# Substitutions in a nanobody against a haloacid dehalogenase-like hydrolase

The starting design was a 122-residue nanobody that did not settle into any reliable position on its target, a haloacid dehalogenase-like hydrolase from Rhodospirillales. All structures and changes in binding described here were computed, not measured.

Target: METSPLSDPAPRTRLTPPLLPTLSPDSPVSGPAAAAPPVCGPSGVAFFDFDGTLIHGDSLPMFVGEVIGRRRAALALADAIRSAMHRHVRGRGPGCDFPGSVKAIYLKRTLRGLPVADALAAAERMIPRVRWHQPMLEVLKEHRRQGRRVVVATGALDLYMPALLRGLEVDDLLATGMEVVDGKLTGRLSTANCVRLDKAERVTAWIAGNGPVAATWGYGNHPSDLPMLALMHKGEVIRIRRRSNRR

Starting nanobody: EVQLVESGGGLVQPGGSLTLSCAASGFTGFVPRMAWYRQAPGKKRELVAGILGNGATNYMDSVKGRFTISRDNAKNSVYLQMNSLRAEDTAVYYCAASSSFSGRPDAPYDYWGQGTLVTVSS

The two are predicted to dock like this:
Amino acid sequence: METSPLSDPAPRTRLTPPLLPTLSPDSPVSGPAAAAPPVCGPSGVAFFDFDGTLIHGDSLPMFVGEVIGRRRAALALADAIRSAMHRHVRGRGPGCDFPGSVKAIYLKRTLRGLPVADALAAAERMIPRVRWHQPMLEVLKEHRRQGRRVVVATGALDLYMPALLRGLEVDDLLATGMEVVDGKLTGRLSTANCVRLDKAERVTAWIAGNGPVAATWGYGNHPSDLPMLALMHKGEVIRIRRRSNRR
Amino acid sequence: EVQLVESGGGLVQPGGSLTLSCAASGFTGFVPRMAWYRQAPGKKRELVAGILGNGATNYMDSVKGRFTISRDNAKNSVYLQMNSLRAEDTAVYYCAASSSFSGRPDAPYDYWGQGTLVTVSS
């Protein structure tokens, strides 16, 4: 009788992460100091941010638009921004995480009480509305042709991301989880928001648990993805207006 | 604490049917992947069927057309309807779940049940 090595609970909570390299605007965005050889095969891993990297724009307002209507989603976003500003001005905000405060308010006001089934249906309705960044999809496909693993690391929600990734050859997803009670969303997160340092911690944990990893590529946005990109042998900041070099 | 509890195993004759159930509790978030595995005596544990939160399914070749996996997201339950059972289906069946998405059918699972025995014998 063989016991499963996967009978343990979810991956262990990370110890205090090592200090990241200095993330000044003038620092080159690159992976570990040692140069990695070109790696073909599964010990090569490419990490992709989603919003503003694989797609144009942001997926969360699009999702909320499918849940409550686009007009109400836009108004709720503006209201969340205003509320976050009000809290910040009164000294009640988290100080250095204004986008996180906006997101928390937005999710609570728009998704609290939503049945999971309705969230999944809304995710399906997003699929034709997604504006893919075709040059970045070609980068993803080239990593797959080289036999490398592909991981998407995003602050977007695990509720809708699988629907959007259907048809892409993505090996794993590191995303933001929503709390569910009795089949309904509470509006709170069940994980840390998968951005900035928390995203880098998730990527570090993934590398440690999914070996062997000999070379890493990263694709993401300035400045929110700099912590993840600093972990990569080859990290690249993506600007959405990239030219196609093919007809 | 996350727990997966299987039920519905038992003794059945060849050609018969069983429905396995797995109740998942203790999850605080959406559960993107659930699956059934089995382990026959002297064999390694193998994936039987998987299901994603959106209902997309995959099956091992030997059970396609005979087994159906389904889930109830409101109850966090997963089911395996087994029809046209054969002696080679005799195994301990395990429920598995992961809080992480993966597009690979063979991606590892984080949580496992204790198993329920299915015996197919005349």

Numbering runs sequentially along each chain, not by an antibody scheme. Each variant was made from the best design so far, called the parent.

## T28W and F101M

Let's talk about T28W in CDR1 and F101M in CDR3, binder positions with no assignable partners in the parent. Together they were predicted to hurt binding. The variant could not be placed reliably either, so no contact explained the loss.

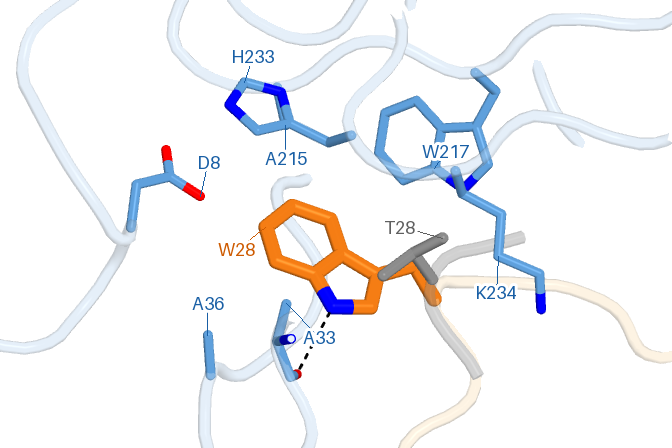
T28W near target D8, W217 and H233, with the parent laid onto the new pose, the old side chain gray, the new one orange and target residues blue. Dashes in these pictures mark polar contacts in a single prediction; the text goes by what most predictions agree on, which may be fewer bonds.

## G53L and F101T

G53L added an aliphatic side chain to CDR2, while F101T traded the CDR3 ring for a small polar group. Against the parent, predicted binding was weaker. The binding mode remained uncertain, and the two effects could not be separated.

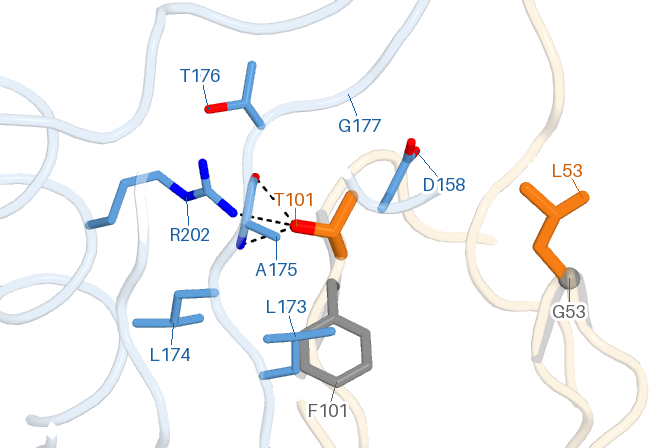
F101T and G53L with target D158, L173 and R202, the parent superposed on the new pose.

## S102H and P108I

S102H replaced a hydroxyl with an imidazole, and P108I lifted a proline's restraint on the CDR3 backbone. I'd call the pair a loser for predicted binding. Without a dependable pose, I could not say why.

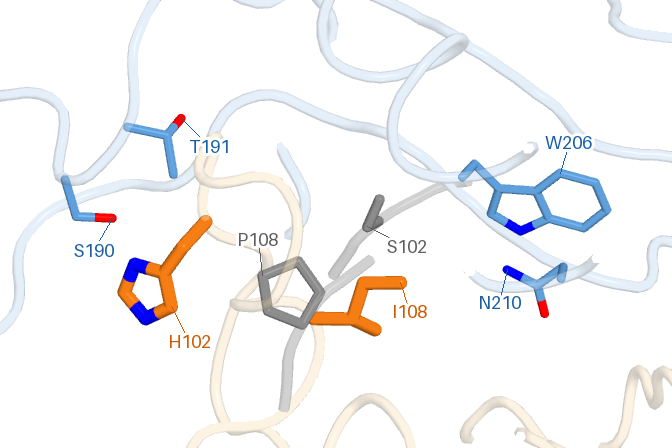
S102H and P108I with target S190, T191, W206 and N210, the parent superposed on the new pose.

## F30I

F30I exchanged a flat aromatic ring in CDR1 for a branched aliphatic group. Engineered into the parent, it loosened modelled binding. Neither design had trustworthy contacts, but the result suggested that hydrophobicity alone was not enough here.

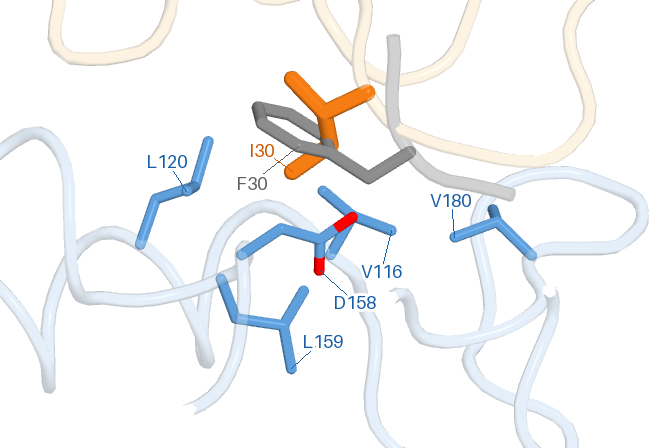
F30I beside target V116, L120, D158, L159 and V180.

## F101R and Y111E

These substitutions turned two CDR3 aromatics into charged residues. According to the prediction, they made the binder worse at holding the target. Losing nonpolar surface may have mattered, though the pose was too uncertain to tell.

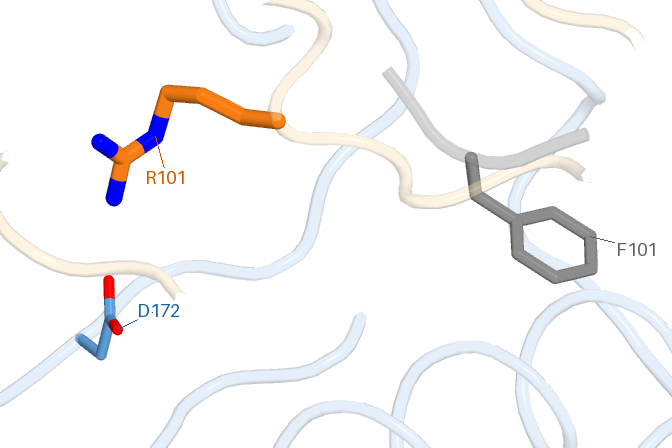
F101R near target D172, with the parent laid onto the new pose.

## F30W and R104K

F30W enlarged the CDR1 ring, and R104K kept a positive charge in CDR3 while giving up the guanidinium group. Where both were made, computed affinity slipped. No convincing pose emerged to implicate either.

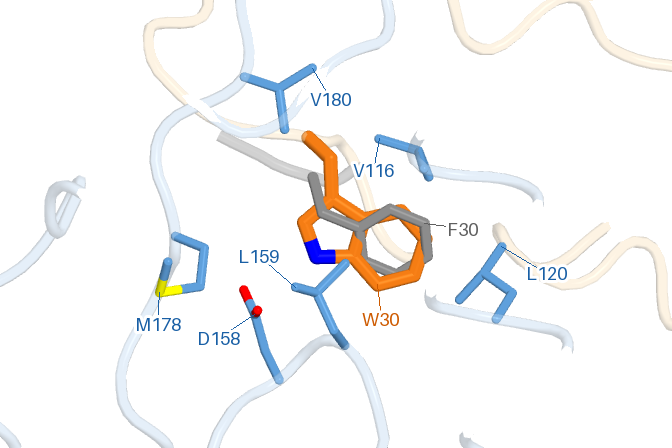
F30W among target V116, L120, L159, M178 and V180.

## G29M and F30W

Consider the same tryptophan paired with G29M, which gave the neighbouring glycine position a long, flexible side chain. This combination was predicted to hurt binding. Placement stayed unresolved, and although both variants carrying F30W had lost ground, it was never tested alone.

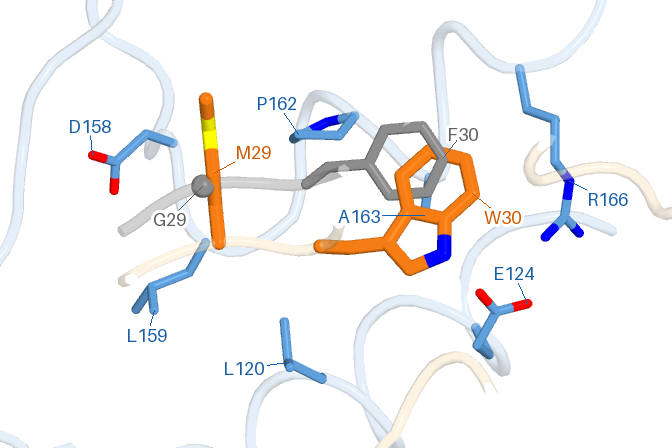
F30W and G29M with target L120, L159 and P162, the parent superposed on the new pose.

## G29M and D110F

Here G29M came with D110F, which replaced a CDR3 carboxylate with a phenyl ring. Compared with the parent, predicted binding was about equivalent. The pose was still undefined, and the starting design remained the parent.

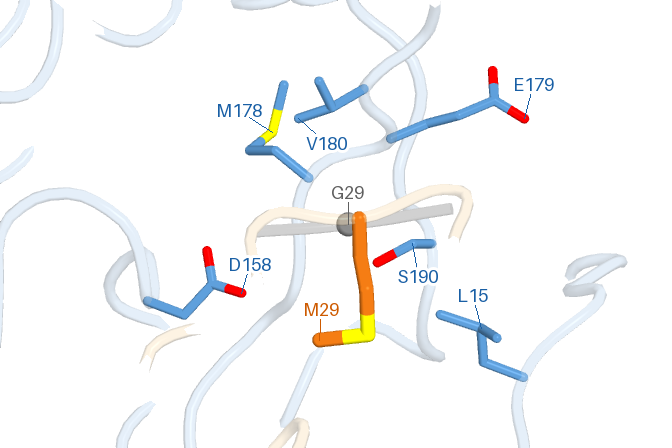
G29M near target M178, E179, V180 and S190, with the parent laid onto the new pose.

## P32L

Binder P32, in CDR1, had no identifiable partner before it became leucine. I'd call P32L a winner for predicted binding, by a wide margin. The nanobody now took up a defined position, with its L32 resting against target D158.

Leucine restores the backbone NH that proline lacks and permits different torsions, so I suspect it let CDR1 adopt a better-fitting shape, besides adding packing surface. P32L was carried forward.

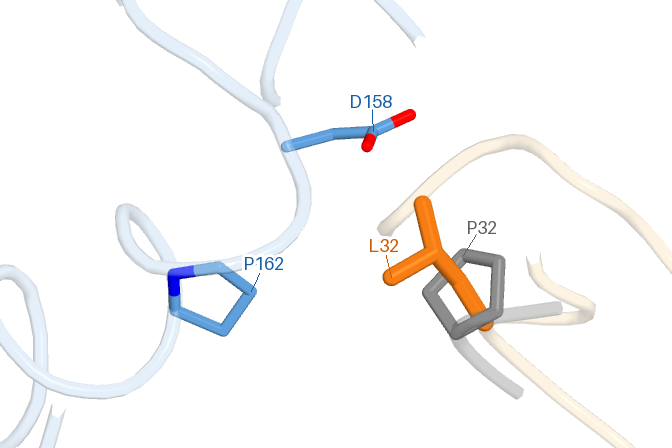
P32L beside target D158 and P162.

## G29R and R104S

In the new parent, binder G29 grazed target M178, E179, V180 and S190. Binder R104 formed a salt bridge with target D172, hydrogen-bonded to N210, and lay against D171 and the like-charged R149. Introduced together, G29R and R104S greatly loosened predicted binding.

The defined pose was lost. Serine could not have kept the salt bridge, and arginine may have crowded the glycine's site, but either or both could have been responsible.

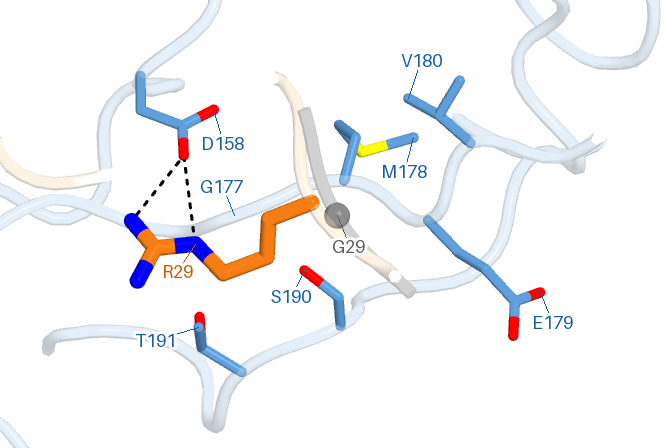
G29R near target M178, E179, V180 and S190.

## F101Y and G103R

F101Y added a hydroxyl to a ring that sat against target P162 and L173. G103R put a long basic side chain on a residue that shared a main-chain hydrogen bond with target D171. According to the prediction, the pair made the binder better at holding the target.

The pose shifted, but both positions kept those contacts, which left the gain unexplained. A positive charge near target D171 and D172 might have helped, as might a stiffer CDR3. Both substitutions joined P32L in the parent.

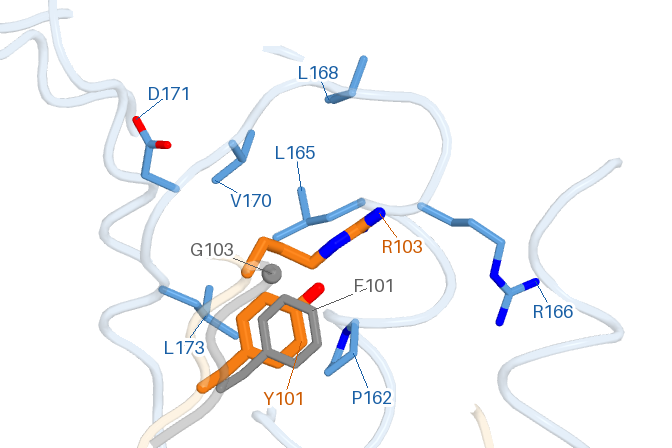
F101Y and G103R with target P162, L165, D171 and L173, the parent superposed on the new pose.

## P105A and Y109N

Neither P105 nor Y109, in the binder's CDR3, touched the target consistently. Where they became alanine and asparagine, predicted affinity fell.

The new residues found no steady partners either, although the binder moved and its Y101 met target D172. The proline or tyrosine may have been supporting the loop's shape, and both were retained.

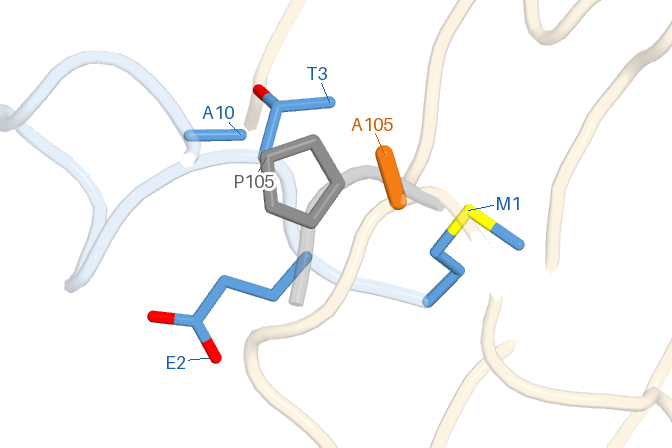
P105A with target M1, E2, T3 and A10.

## G29H

Let's turn to G29H, at a glycine that only brushed target M178, V180 and S190. On its own, it hurt modelled binding.

The histidine leaned on target S190, the pose shifted, and binder Y101 again reached target D172. Added contact thus brought no benefit. Glycine's small size or backbone freedom probably suited this close approach, though methionine had been tolerated alongside D110F in the poorly placed starting design.

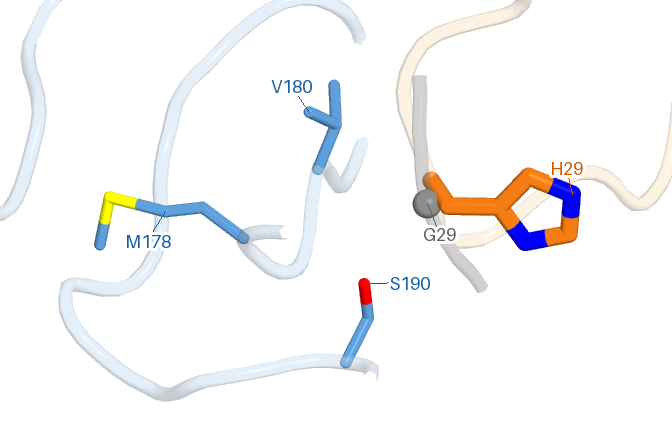
G29H beside target M178, V180 and S190.

## G53Y and P105Y

Tyrosines replaced binder G53, which lightly touched target L120, and P105, which had no persistent partner. Against the parent, predicted binding was far weaker.

Binder Y53 did pack against target L120 and P162, while Y105 made no stable contact. In the shifted pose, however, binder L32 left target D158, binder R104 lost its packing with target R149 and D171, and binder R103 approached the like-charged target R144. A bulky ring may have displaced the nanobody, or losing the proline may have reshaped CDR3. Neither tyrosine was kept.

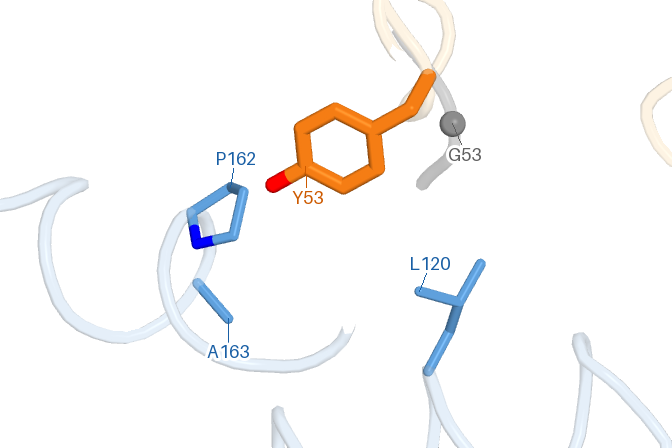
G53Y against target L120, P162 and A163.

## R104H

R104H shortened the side chain that paired with target D172, hydrogen-bonded to N210 and lay along R149 and D171. I'd call it a loser for computed binding.

Histidine packed against and hydrogen-bonded to target D171, but the links to D172 and N210 were gone. As the pose adjusted, binder Y101 touched target D172, and binder R103 met target V170 while nearing R144. Arginine's reach and charge apparently outweighed any repulsion from target R149, and it stayed in the parent.

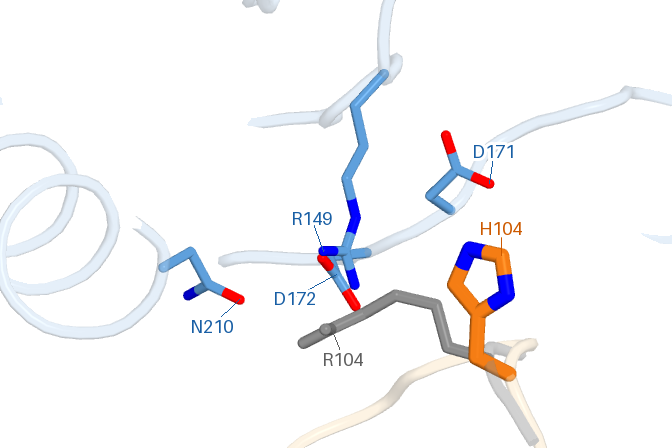
R104H among target R149, D171, D172 and N210.

## G29D and Y101L

G29D placed a carboxylate where glycine skimmed target M178, V180 and S190, and Y101L removed the ring lying on target P162 and L173. Built into the parent, they sharply loosened predicted binding.

No reliable pose survived, and the pair was dropped. The loss fitted earlier trouble with replacing this glycine or this aromatic ring, without showing which mattered more.

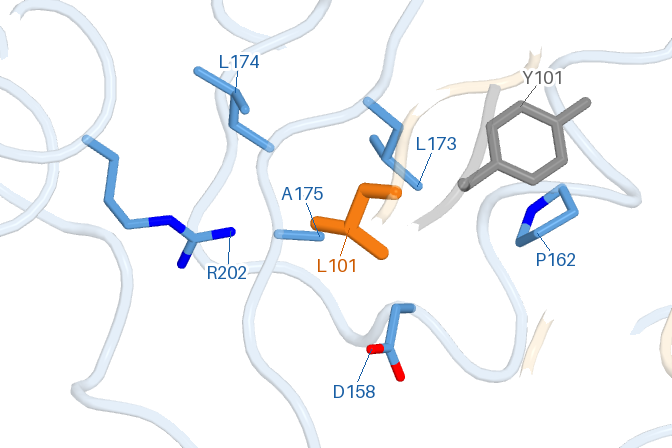
Y101L near target D158, P162 and L173, with the variant laid onto the parent's pose.

## T28R and G53I

T28R changed a CDR1 residue whose main chain hydrogen-bonded to that of target V180, and G53I enlarged the glycine just within reach of target L120. According to the prediction, the binder became better at holding the target.

Binder R28 kept the backbone bond, and I53 nestled against target L120 and P162. With a shift in pose, binder F30 gained contact with target V180 and L185, and binder N54 hydrogen-bonded to the backbone of target P162. Isoleucine plausibly filled this nonpolar patch without tyrosine's bulk. Still, leucine here had lost when paired with F101T, and neither position 28 nor 53 was ever varied alone. Both substitutions were kept.

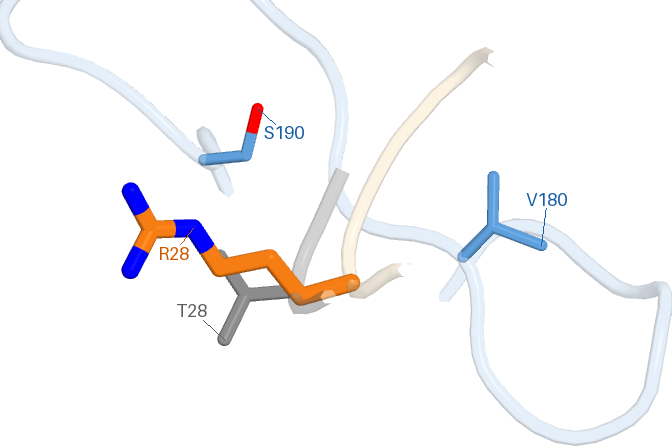
T28R beside target V180 and S190.

## T28R, P32L, G53I, F101Y and G103R together

The best design carried these five substitutions. It had a confidently modelled interface and was predicted to bind far better than the start.

Its sequence: EVQLVESGGGLVQPGGSLTLSCAASGFRGFVLRMAWYRQAPGKKRELVAGILINGATNYMDSVKGRFTISRDNAKNSVYLQMNSLRAEDTAVYYCAASSSYSRRPDAPYDYWGQGTLVTVSS

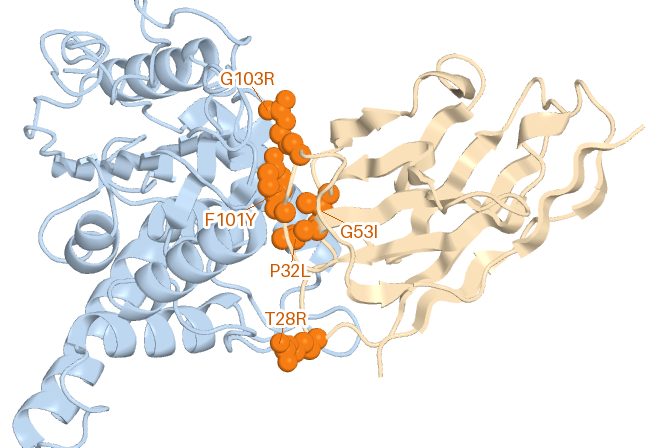
The whole final complex, with the target pale blue, the binder pale orange and side chains that differ from the start as orange spheres.

## What this target wants from a binder

The predictions favored hydrophobic packing from CDR1 and CDR2. Binder F30 lay among target V116, L120, L159, M178, V180 and L185, and variants with isoleucine or tryptophan there fared worse in the starting background. Leucine at binder position 32, against target D158, gave the only gain traceable to a single substitution. Binder I53 and framework N73 covered target L120, while binder N54 hydrogen-bonded to target P162 and R166.

In CDR3, they favored an aromatic residue at 101 and a long cationic one at 104. Binder Y101 and R103 made main-chain hydrogen bonds with target L173 and D171, respectively. Between those, target D172 took a hydrogen bond from binder S102 and a salt bridge from R104.

The predictions argued against proline at binder position 32, histidine at 29 or 104 and, less certainly because the changes came in pairs, charge at 29, tyrosine at 53 or loss of P105. A new local contact was no guarantee of better predicted binding, especially when contacts elsewhere were lost along with it.